# Nanobody variants against an ABM domain-containing protein

The starting design was a 121-residue nanobody, modelled against a largely helical patch and a neighbouring strand of an ABM domain-containing protein from Actinomycetota.

Target sequence: MAFVCSATWTAKPGEEDTVRDALSHLSPAARQEPGNLYYQAYQSPEEPAVFRIFEVYTDKDAFTAHVSSEHFDQWGTSQAIPVLAERAHKTYETLDF

Starting design: QVQLVETGGGLVQPGGSLRLSCTASGFTYKNNYSNWVRQAPGKGLEWLSGINQDGSRIYYADSVKGRFTISRDNAKNTLYLQMNSLQPDDTAVYFCARADWEDVLYLDYYWGQGTQVTVSS

The two are predicted to dock like this:
């Protein structure tokens, strides 16, 4: 059973490049975490301010390690989050058929 | 009532230095992260530097690394930005911005009103 996070980061008007830049650094760092199984940010072409991130971890502890990491501090908490108009997330567990 | 107040901006010649201060009040959460962000005329926001609550994690944007130094004094609830080797393209309004939280997934962000820095001959 793996732990899934589906996140939405909606940039303030004019800050789309700031959020994209932060995700360009955060994504490869997240993929190097021992407990990360998948990390994919994507952007709406019709609503460029809207970014989504699909994340899969070995367990909830691995997800906690991600949000507590130095790279999350640097690129998430510091650079991206201050320029978001909206931030949301939902978490799930995989159905392992 | 949460407040952030920036001071220390002004006019400086190229190559000069300035030290900005940001005094915080009314914050109650233990977990926090403090940042300097600037906005040049007609441009978007540019993140410069961030520091965690105890100063054990400090980060800089490439554009200012080596020239700017962030620090904090928790006894005075004050965030600092030492700016050296200033150039005309450092001209901007400089804001402090602070995240406070109990759970980082639901943090609140607060901004000061900004202080103008002008680098000109």
């Amino acid at each position: 059973m793996a732990f899934v996070c589906s996140a939405t980061w909606t940039a303030k008007p004019g800050e789309e490049d700031t959020v994209r830049d932060a995700l360009s650094h955060l994504s490869p760092a997240a993929r190097q975490e021992p407990g990360n199984l998948y990390y994919q940010a994507y952007q709406s072409p019709e609503e460029p301010a809207v970014f989504r991130i699909f994340e899969v971890y070995t367990d909830k502890d691995a997800f906690t390690a991600h949000v507590s990491s130095e790279h999350f501090d640097q690129w998430g908490t510091s650079q991206a989050i201050p320029v978001l108009a909206e931030r949301a997330h939902k978490t799930y567990e995989t159905l392992d058929f | 009532q949460v407040q952030l107040v920036e001071t220390g901006g002004g006019l400086v010649q190229p190559g000069g230095s300035l030290r900005l201060s940001c005094t915080a009040s009314g914050f109650t959460y233990k977990n926090n992260y403090s940042n300097w962000v600037r906005q040049a005329p007609g441009k978007g926001l540019e993140w410069l530097s961030g520091i965690n609550q105890d100063g054990s994690r400090i980060y800089y944007a490439d554009s200012v690394k080596g020239r700017f130094t962030i620090s904090r004094d928790n006894a005075k609830n004050t965030l600092y930005l030492q700016m050296n080797s200033l150039q005309p393209d450092d001209t901007a309004v400089y804001f402090c911005a602070r995240a406070d939280w109990e759970d980082v997934l639901y943090l609140d962000y607060y901004w000061g009103q900004g202080t103008q820095v002008t680098v000109s001959s």

All structures were predicted, and effects on binding were computed from their interfaces rather than measured. Numbering runs sequentially along each chain, without an antibody scheme.

In the binder's CDR1, Y33 and N35 hydrogen-bonded to target S78. In CDR2, R57 formed a salt bridge with target D73, and Y59 lay against target E70, D73 and Q74. CDR3 reached the strand, where binder V104 made a backbone hydrogen bond to target R87 and binder L105 and Y106 met target H89. Binder Y109 covered target I81 and P82, and framework residues L45, W47 and W111 completed the interface. This design was the first reference, meaning the best so far, on which changes were made.

1. N35D/V104F ranked far lower than the reference. Binder N35 had hydrogen-bonded to target S78, and V104 had rested against target V67, but the new design could not be placed reliably. A charge beside S78 or a bulky ring beside V67 could have been responsible.

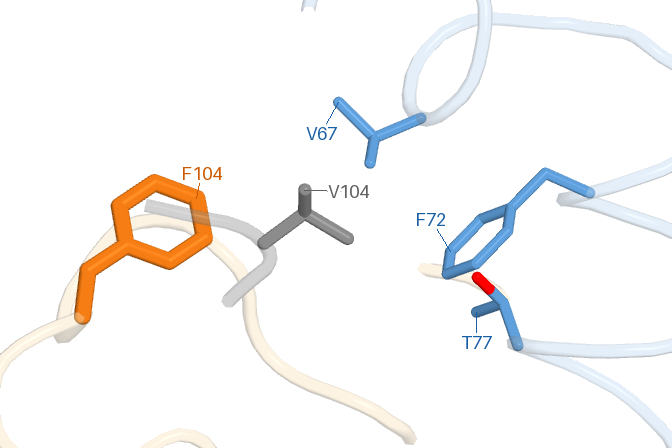
V104F overlaid on the earlier pose near target V67, F72 and T77, with the old side chain gray, the new one orange and target residues blue. These views use one predicted model apiece and draw its polar contacts as dashes; the description keeps to bonds found in a majority of the models.

2. L107W/Y109W was a much poorer predicted binder. Binder L107 had only grazed target T77, I81 and R87, while Y109 had hydrogen-bonded to the T77 backbone. No dependable pose emerged. Tryptophan lacks the tyrosine hydroxyl, and two large rings may also have crowded this part of CDR3.

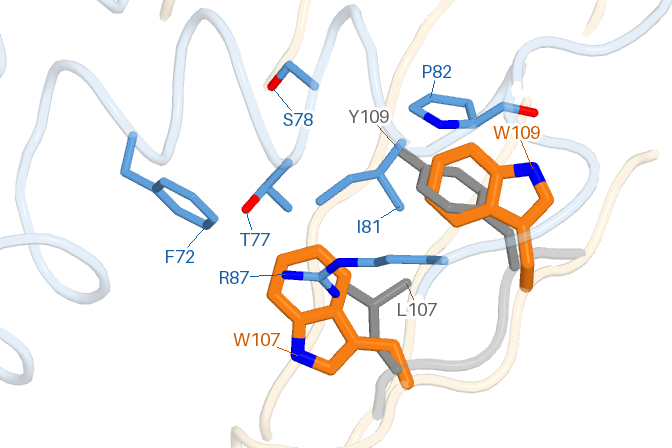
L107W and Y109W overlaid on the earlier pose, with target T77, I81, P82 and R87.

3. With W101N/V104Y, the design ranked far lower, and its placement was uncertain. Binder W101 had scarcely reached target T77, whereas V104 had engaged both helix and strand. As in design 1, an aromatic ring at 104 was a plausible cause, although W101 might have helped shape the loop.

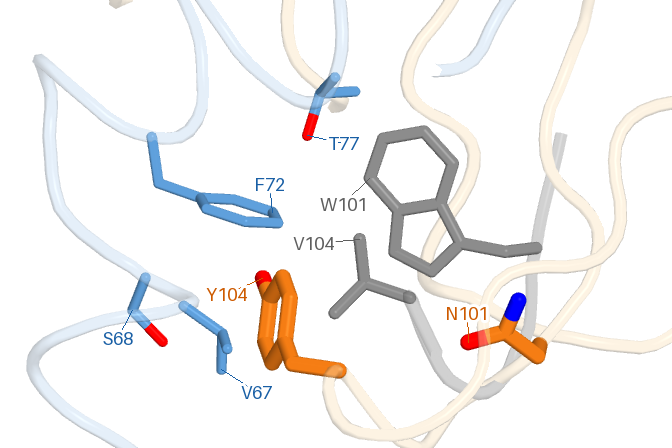
V104Y and W101N with target V67, S68, F72 and T77.

4. V104P/Y109L gave a much poorer predicted binder, with no trustworthy pose. Proline restricts the backbone and has no amide hydrogen, so it may have disturbed the bond from binder 104 to target R87. Leucine at 109 remained hydrophobic but could not supply the tyrosine's hydrogen bond to target T77.

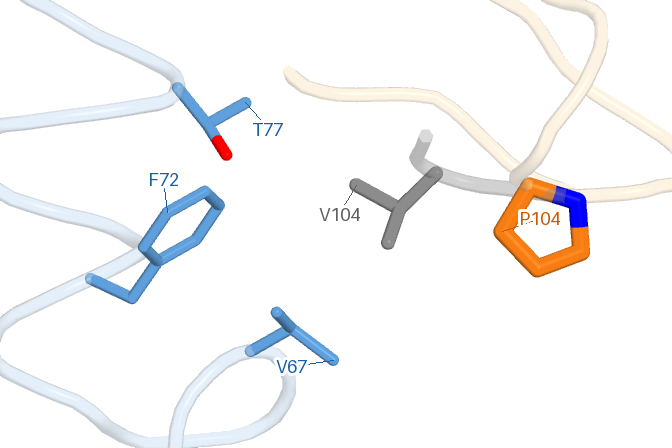
V104P overlaid on the earlier pose, with target V67, F72 and T77.

5. N35L/D108E ranked higher and became the reference. Binder 35 gave up its hydrogen bond to target S78 and settled against target P82, a nonpolar ring well suited to leucine. Meanwhile, binder W47 gained a hydrogen bond to S78. Neither aspartate nor glutamate at 108 held a steady contact with the target, but an indirect effect remained possible, so the gain belonged to the pair.

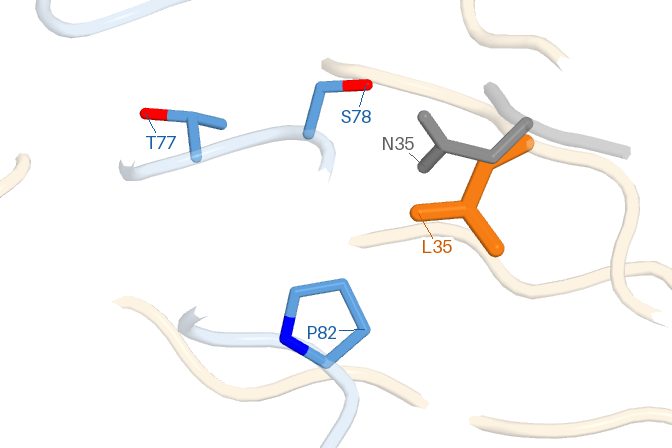
N35L with target T77, S78 and P82.

6. L35I/Y59S ranked far lower than this new reference and could not be positioned with confidence. Binder Y59 had lain along target D73 and Q74, a stretch of helix that serine was probably too small to cover. Isoleucine, which branches closer to the backbone than leucine, may also have fitted less well against target P82.

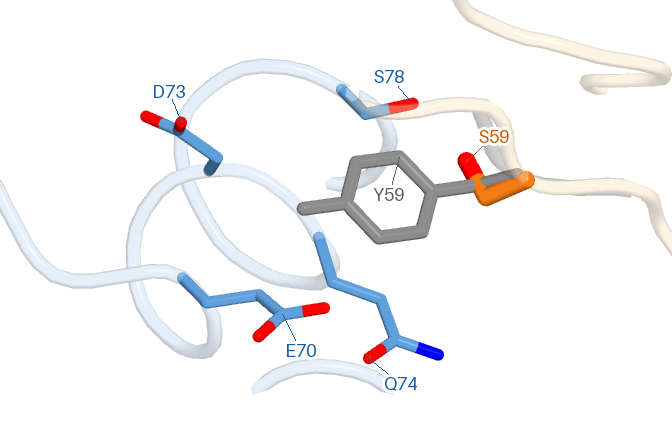
Y59S overlaid on the earlier pose, with target E70, D73, Q74 and S78.

7. Y33I/Y109F made a much poorer predicted binder. Each change removed a hydroxyl: binder Y33 had hydrogen-bonded to target S78, and Y109 to the backbone of target T77. Losing either bond, or fitting a branched isoleucine at 33, might have mattered. There was no reliable pose to help separate these explanations.

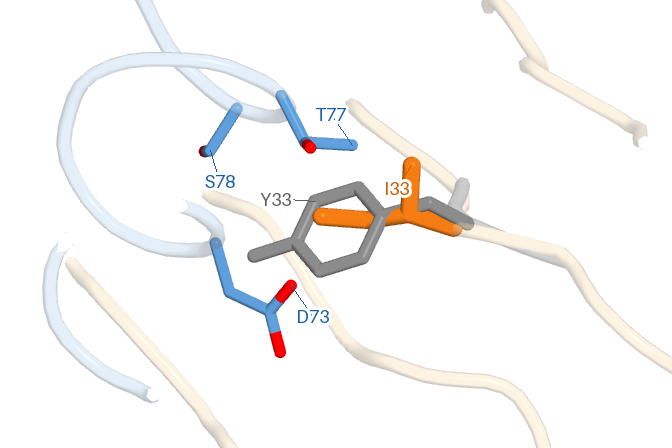
Y33I overlaid on the earlier pose, with target D73, T77 and S78.

8. L35I/L107D ranked lower, with its pose unresolved. Aspartate put a charge where binder L107 had brushed target T77, I81 and R87, and may have suited nonpolar I81 badly. Design 6 shared L35I and fell further, which suggested that Y59S had carried a cost of its own there.

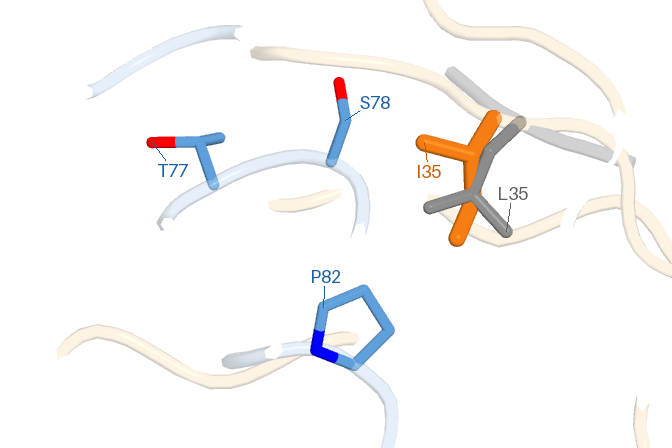
L35I with target T77, S78 and P82.

9. The design carrying L35N/V104P ranked far lower and found no convincing placement. Returning to asparagine removed the leucine that had met target P82, but asparagine had been compatible with the starting pose. Suspicion therefore fell more on proline, again placed where the binder's backbone had bonded to target R87.

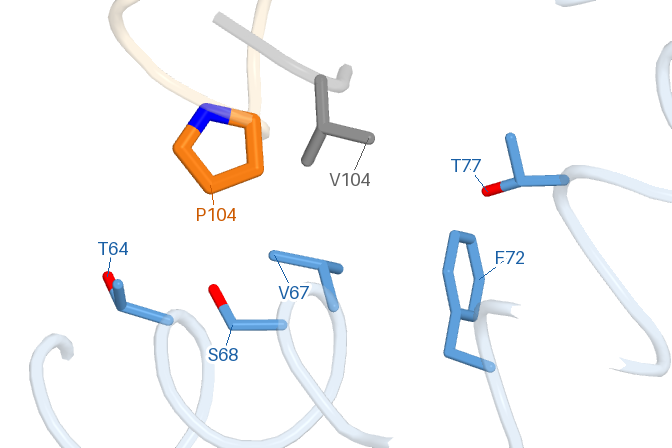
V104P with target T64, V67, S68, F72 and T77.

10. Y59V/Y106H was a far poorer predicted binder. Binder Y59 had covered target D73 and Q74, and Y106 had leaned on target H89. Valine is shorter than tyrosine, and histidine smaller and more polar, so both patches may have lost packing. The model was too uncertain to show the new contacts.

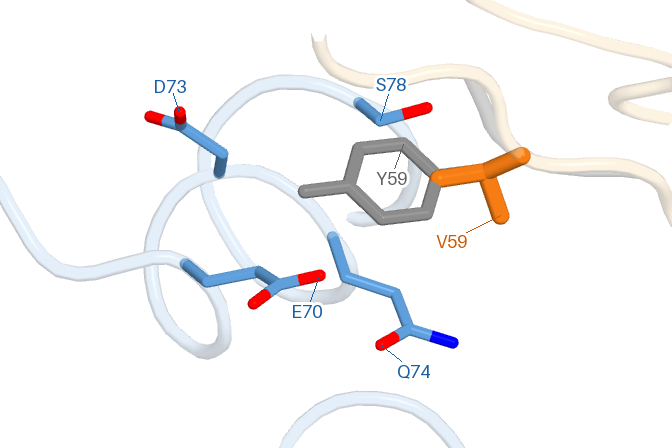
Y59V overlaid on the earlier pose, with target E70, D73, Q74 and S78.

11. L35N/V104A ranked much lower, again without a dependable pose. Unlike the proline in design 9, alanine kept an ordinary backbone, but it lacked the branches with which valine had met target V67. This hinted that side-chain size mattered at binder 104, though losing L35 could have contributed.

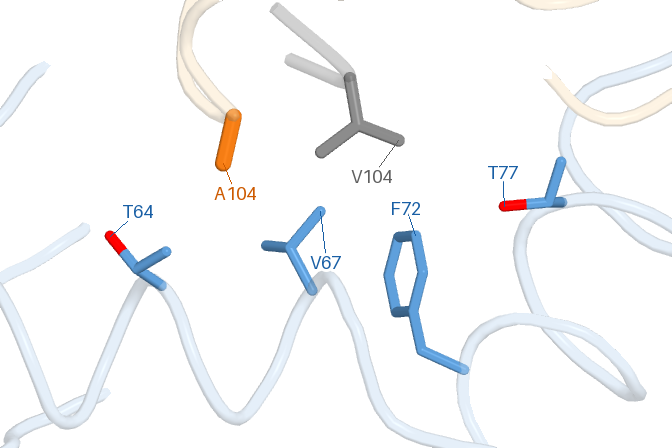
V104A with target T64, V67, F72 and T77.

12. Y33K/Y109R produced a much poorer predicted binder whose position remained unclear. Binder Y33 had rested on target T77 and S78, and Y109 on target I81 and P82. Flexible, positively charged side chains were probably a poor match for these uncharged surfaces, even with target D73 nearby.

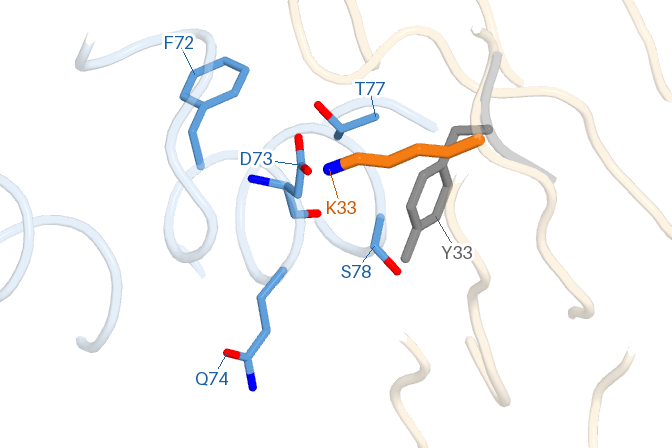
Y33K overlaid on the earlier pose, with target D73, Q74, T77 and S78.

13. Y59F/W101Y was a better predicted binder, and both changes were carried forward. Binder F59 kept the contacts with target D73 and Q74 and added E70, suggesting that the ring could serve without its hydroxyl. Binder Y101 had no steady target contact where tryptophan had grazed T77, and binder W47 lost its hydrogen bond to target S78. The contacts thus explained the gain only partly, and neither change was tested alone.

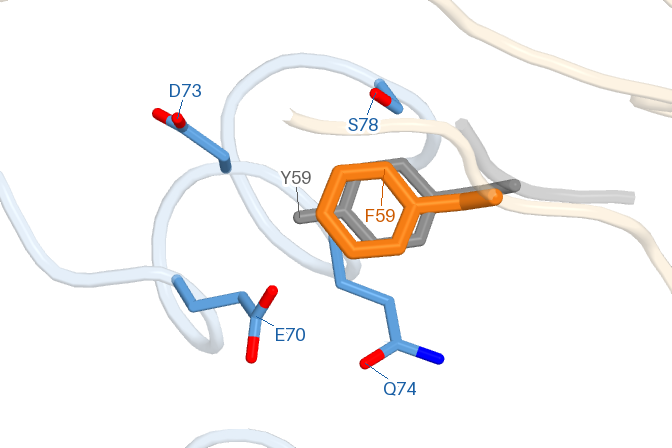
Y59F with target E70, D73, Q74 and S78.

14. Y33L/L35N ranked higher and took over as the reference. Binder Y33 had by then been touching target D73 and T77; leucine kept both and reached S78 too. Binder N35 gave up the contact with target P82 and recovered its hydrogen bond to S78, while binder Y109 gained packing against T77. Since N35L had also been part of a gain, the preferred residue at 35 may have depended on its neighbours, with a smaller side chain at 33 favoring asparagine.

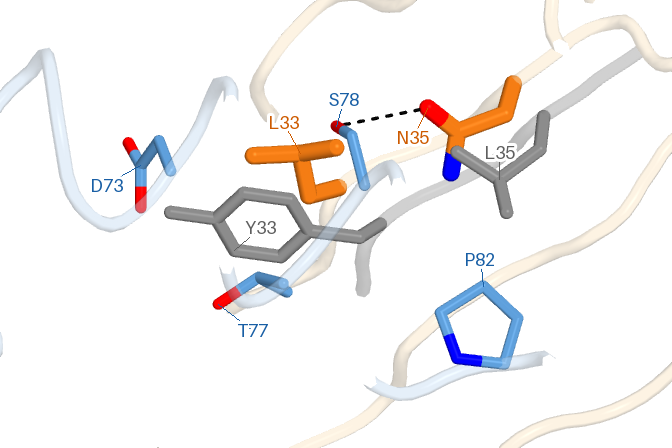
Y33L and L35N with target D73, T77, S78 and P82.

15. With V104W/L107G, the design ranked far lower and had no credible pose. In the reference, binder V104 had nestled against target V67 and F72, and L107 against target I81. Tryptophan was probably too large for the valine's place, while glycine removed a hydrophobic side chain and may have loosened the loop.

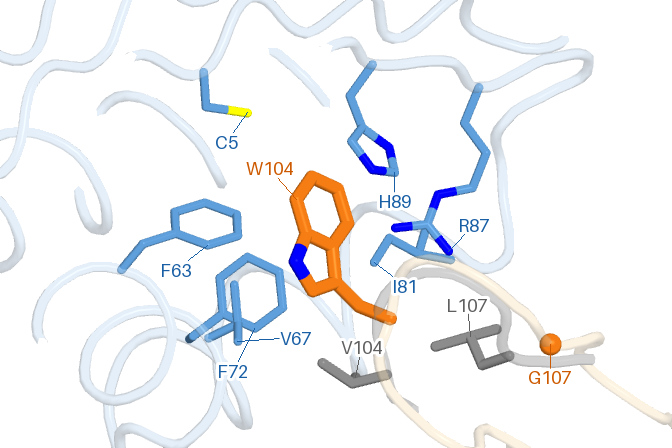
V104W and L107G with target F63, V67, F72, I81, R87 and H89.

16. F59Y/Y106S was a much poorer predicted binder. Binder Y59 kept the ring's contacts and added a hydrogen bond to target D73. Serine at 106, however, lost target H89 and only skimmed R87. Binder L33 also lost its packing against target S78, as did Y109 against T77. Tyrosine at 59 had served in earlier references, so losing the ring at 106 was the likelier cause.

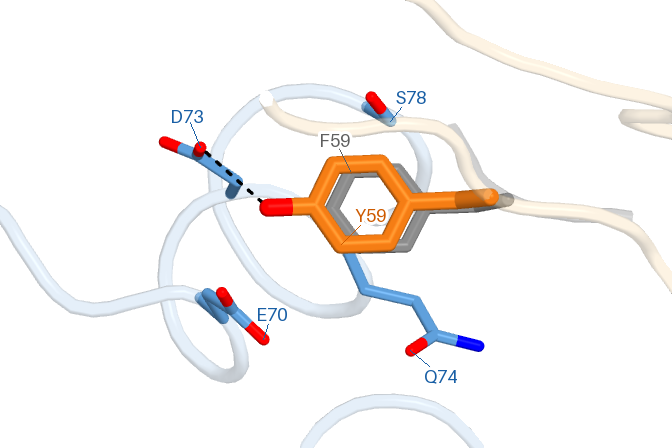
F59Y with target E70, D73, Q74 and S78.

Design 14 was the best overall. It ranked far higher than the start, had a confidently predicted interface, and carried the net changes Y33L/Y59F/W101Y/D108E.

Final design: QVQLVETGGGLVQPGGSLRLSCTASGFTYKNNLSNWVRQAPGKGLEWLSGINQDGSRIFYADSVKGRFTISRDNAKNTLYLQMNSLQPDDTAVYFCARADYEDVLYLEYYWGQGTQVTVSS

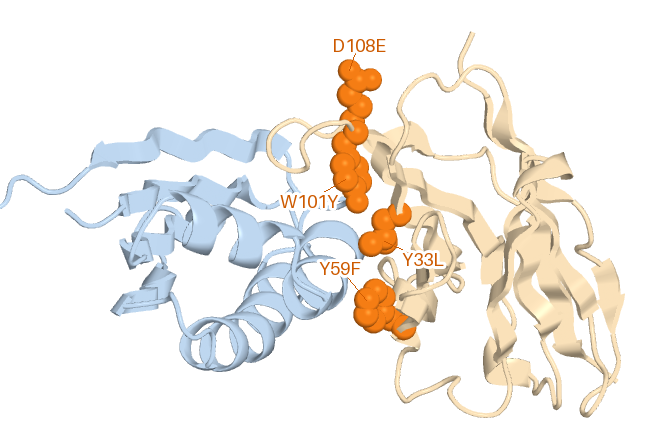
The whole final complex, with the target pale blue, the binder pale orange and the side chains that differ from the start as orange spheres.

Along the target's helical surface, the predictions favored hydrophobic packing with well-placed polar bonds. That meant leucine at binder 33 over target D73, T77 and S78, paired with asparagine at 35 to hydrogen-bond to S78. It also meant an aromatic ring at binder 59 against target E70, D73 and Q74, and tyrosine at 109 to cover target I81 and P82 while bonding to the T77 backbone. Binder R57, with its salt bridge to target D73, and the framework residues W47 and W111 also carried the interface, though they were never varied.

Toward the target's strand, the predictions favored a compact valine at binder 104, its side chain against target V67 and F72 and its backbone bonded to R87. Beside it, the unvaried binder L105 met target F63 and H89, tyrosine at 106 met H89, and leucine at 107 met I81. Binder 101 and 108 made no steady contact in the best design and accepted conservative changes.

Because changes always came in pairs, the preferences at single positions remained inferences. With that limit, the predictions argued against aromatic residues, proline or alanine at 104, small side chains at 59 or 106, charges at 33, 35 or 107, isoleucine at 33 or 35, and every replacement tried for Y109.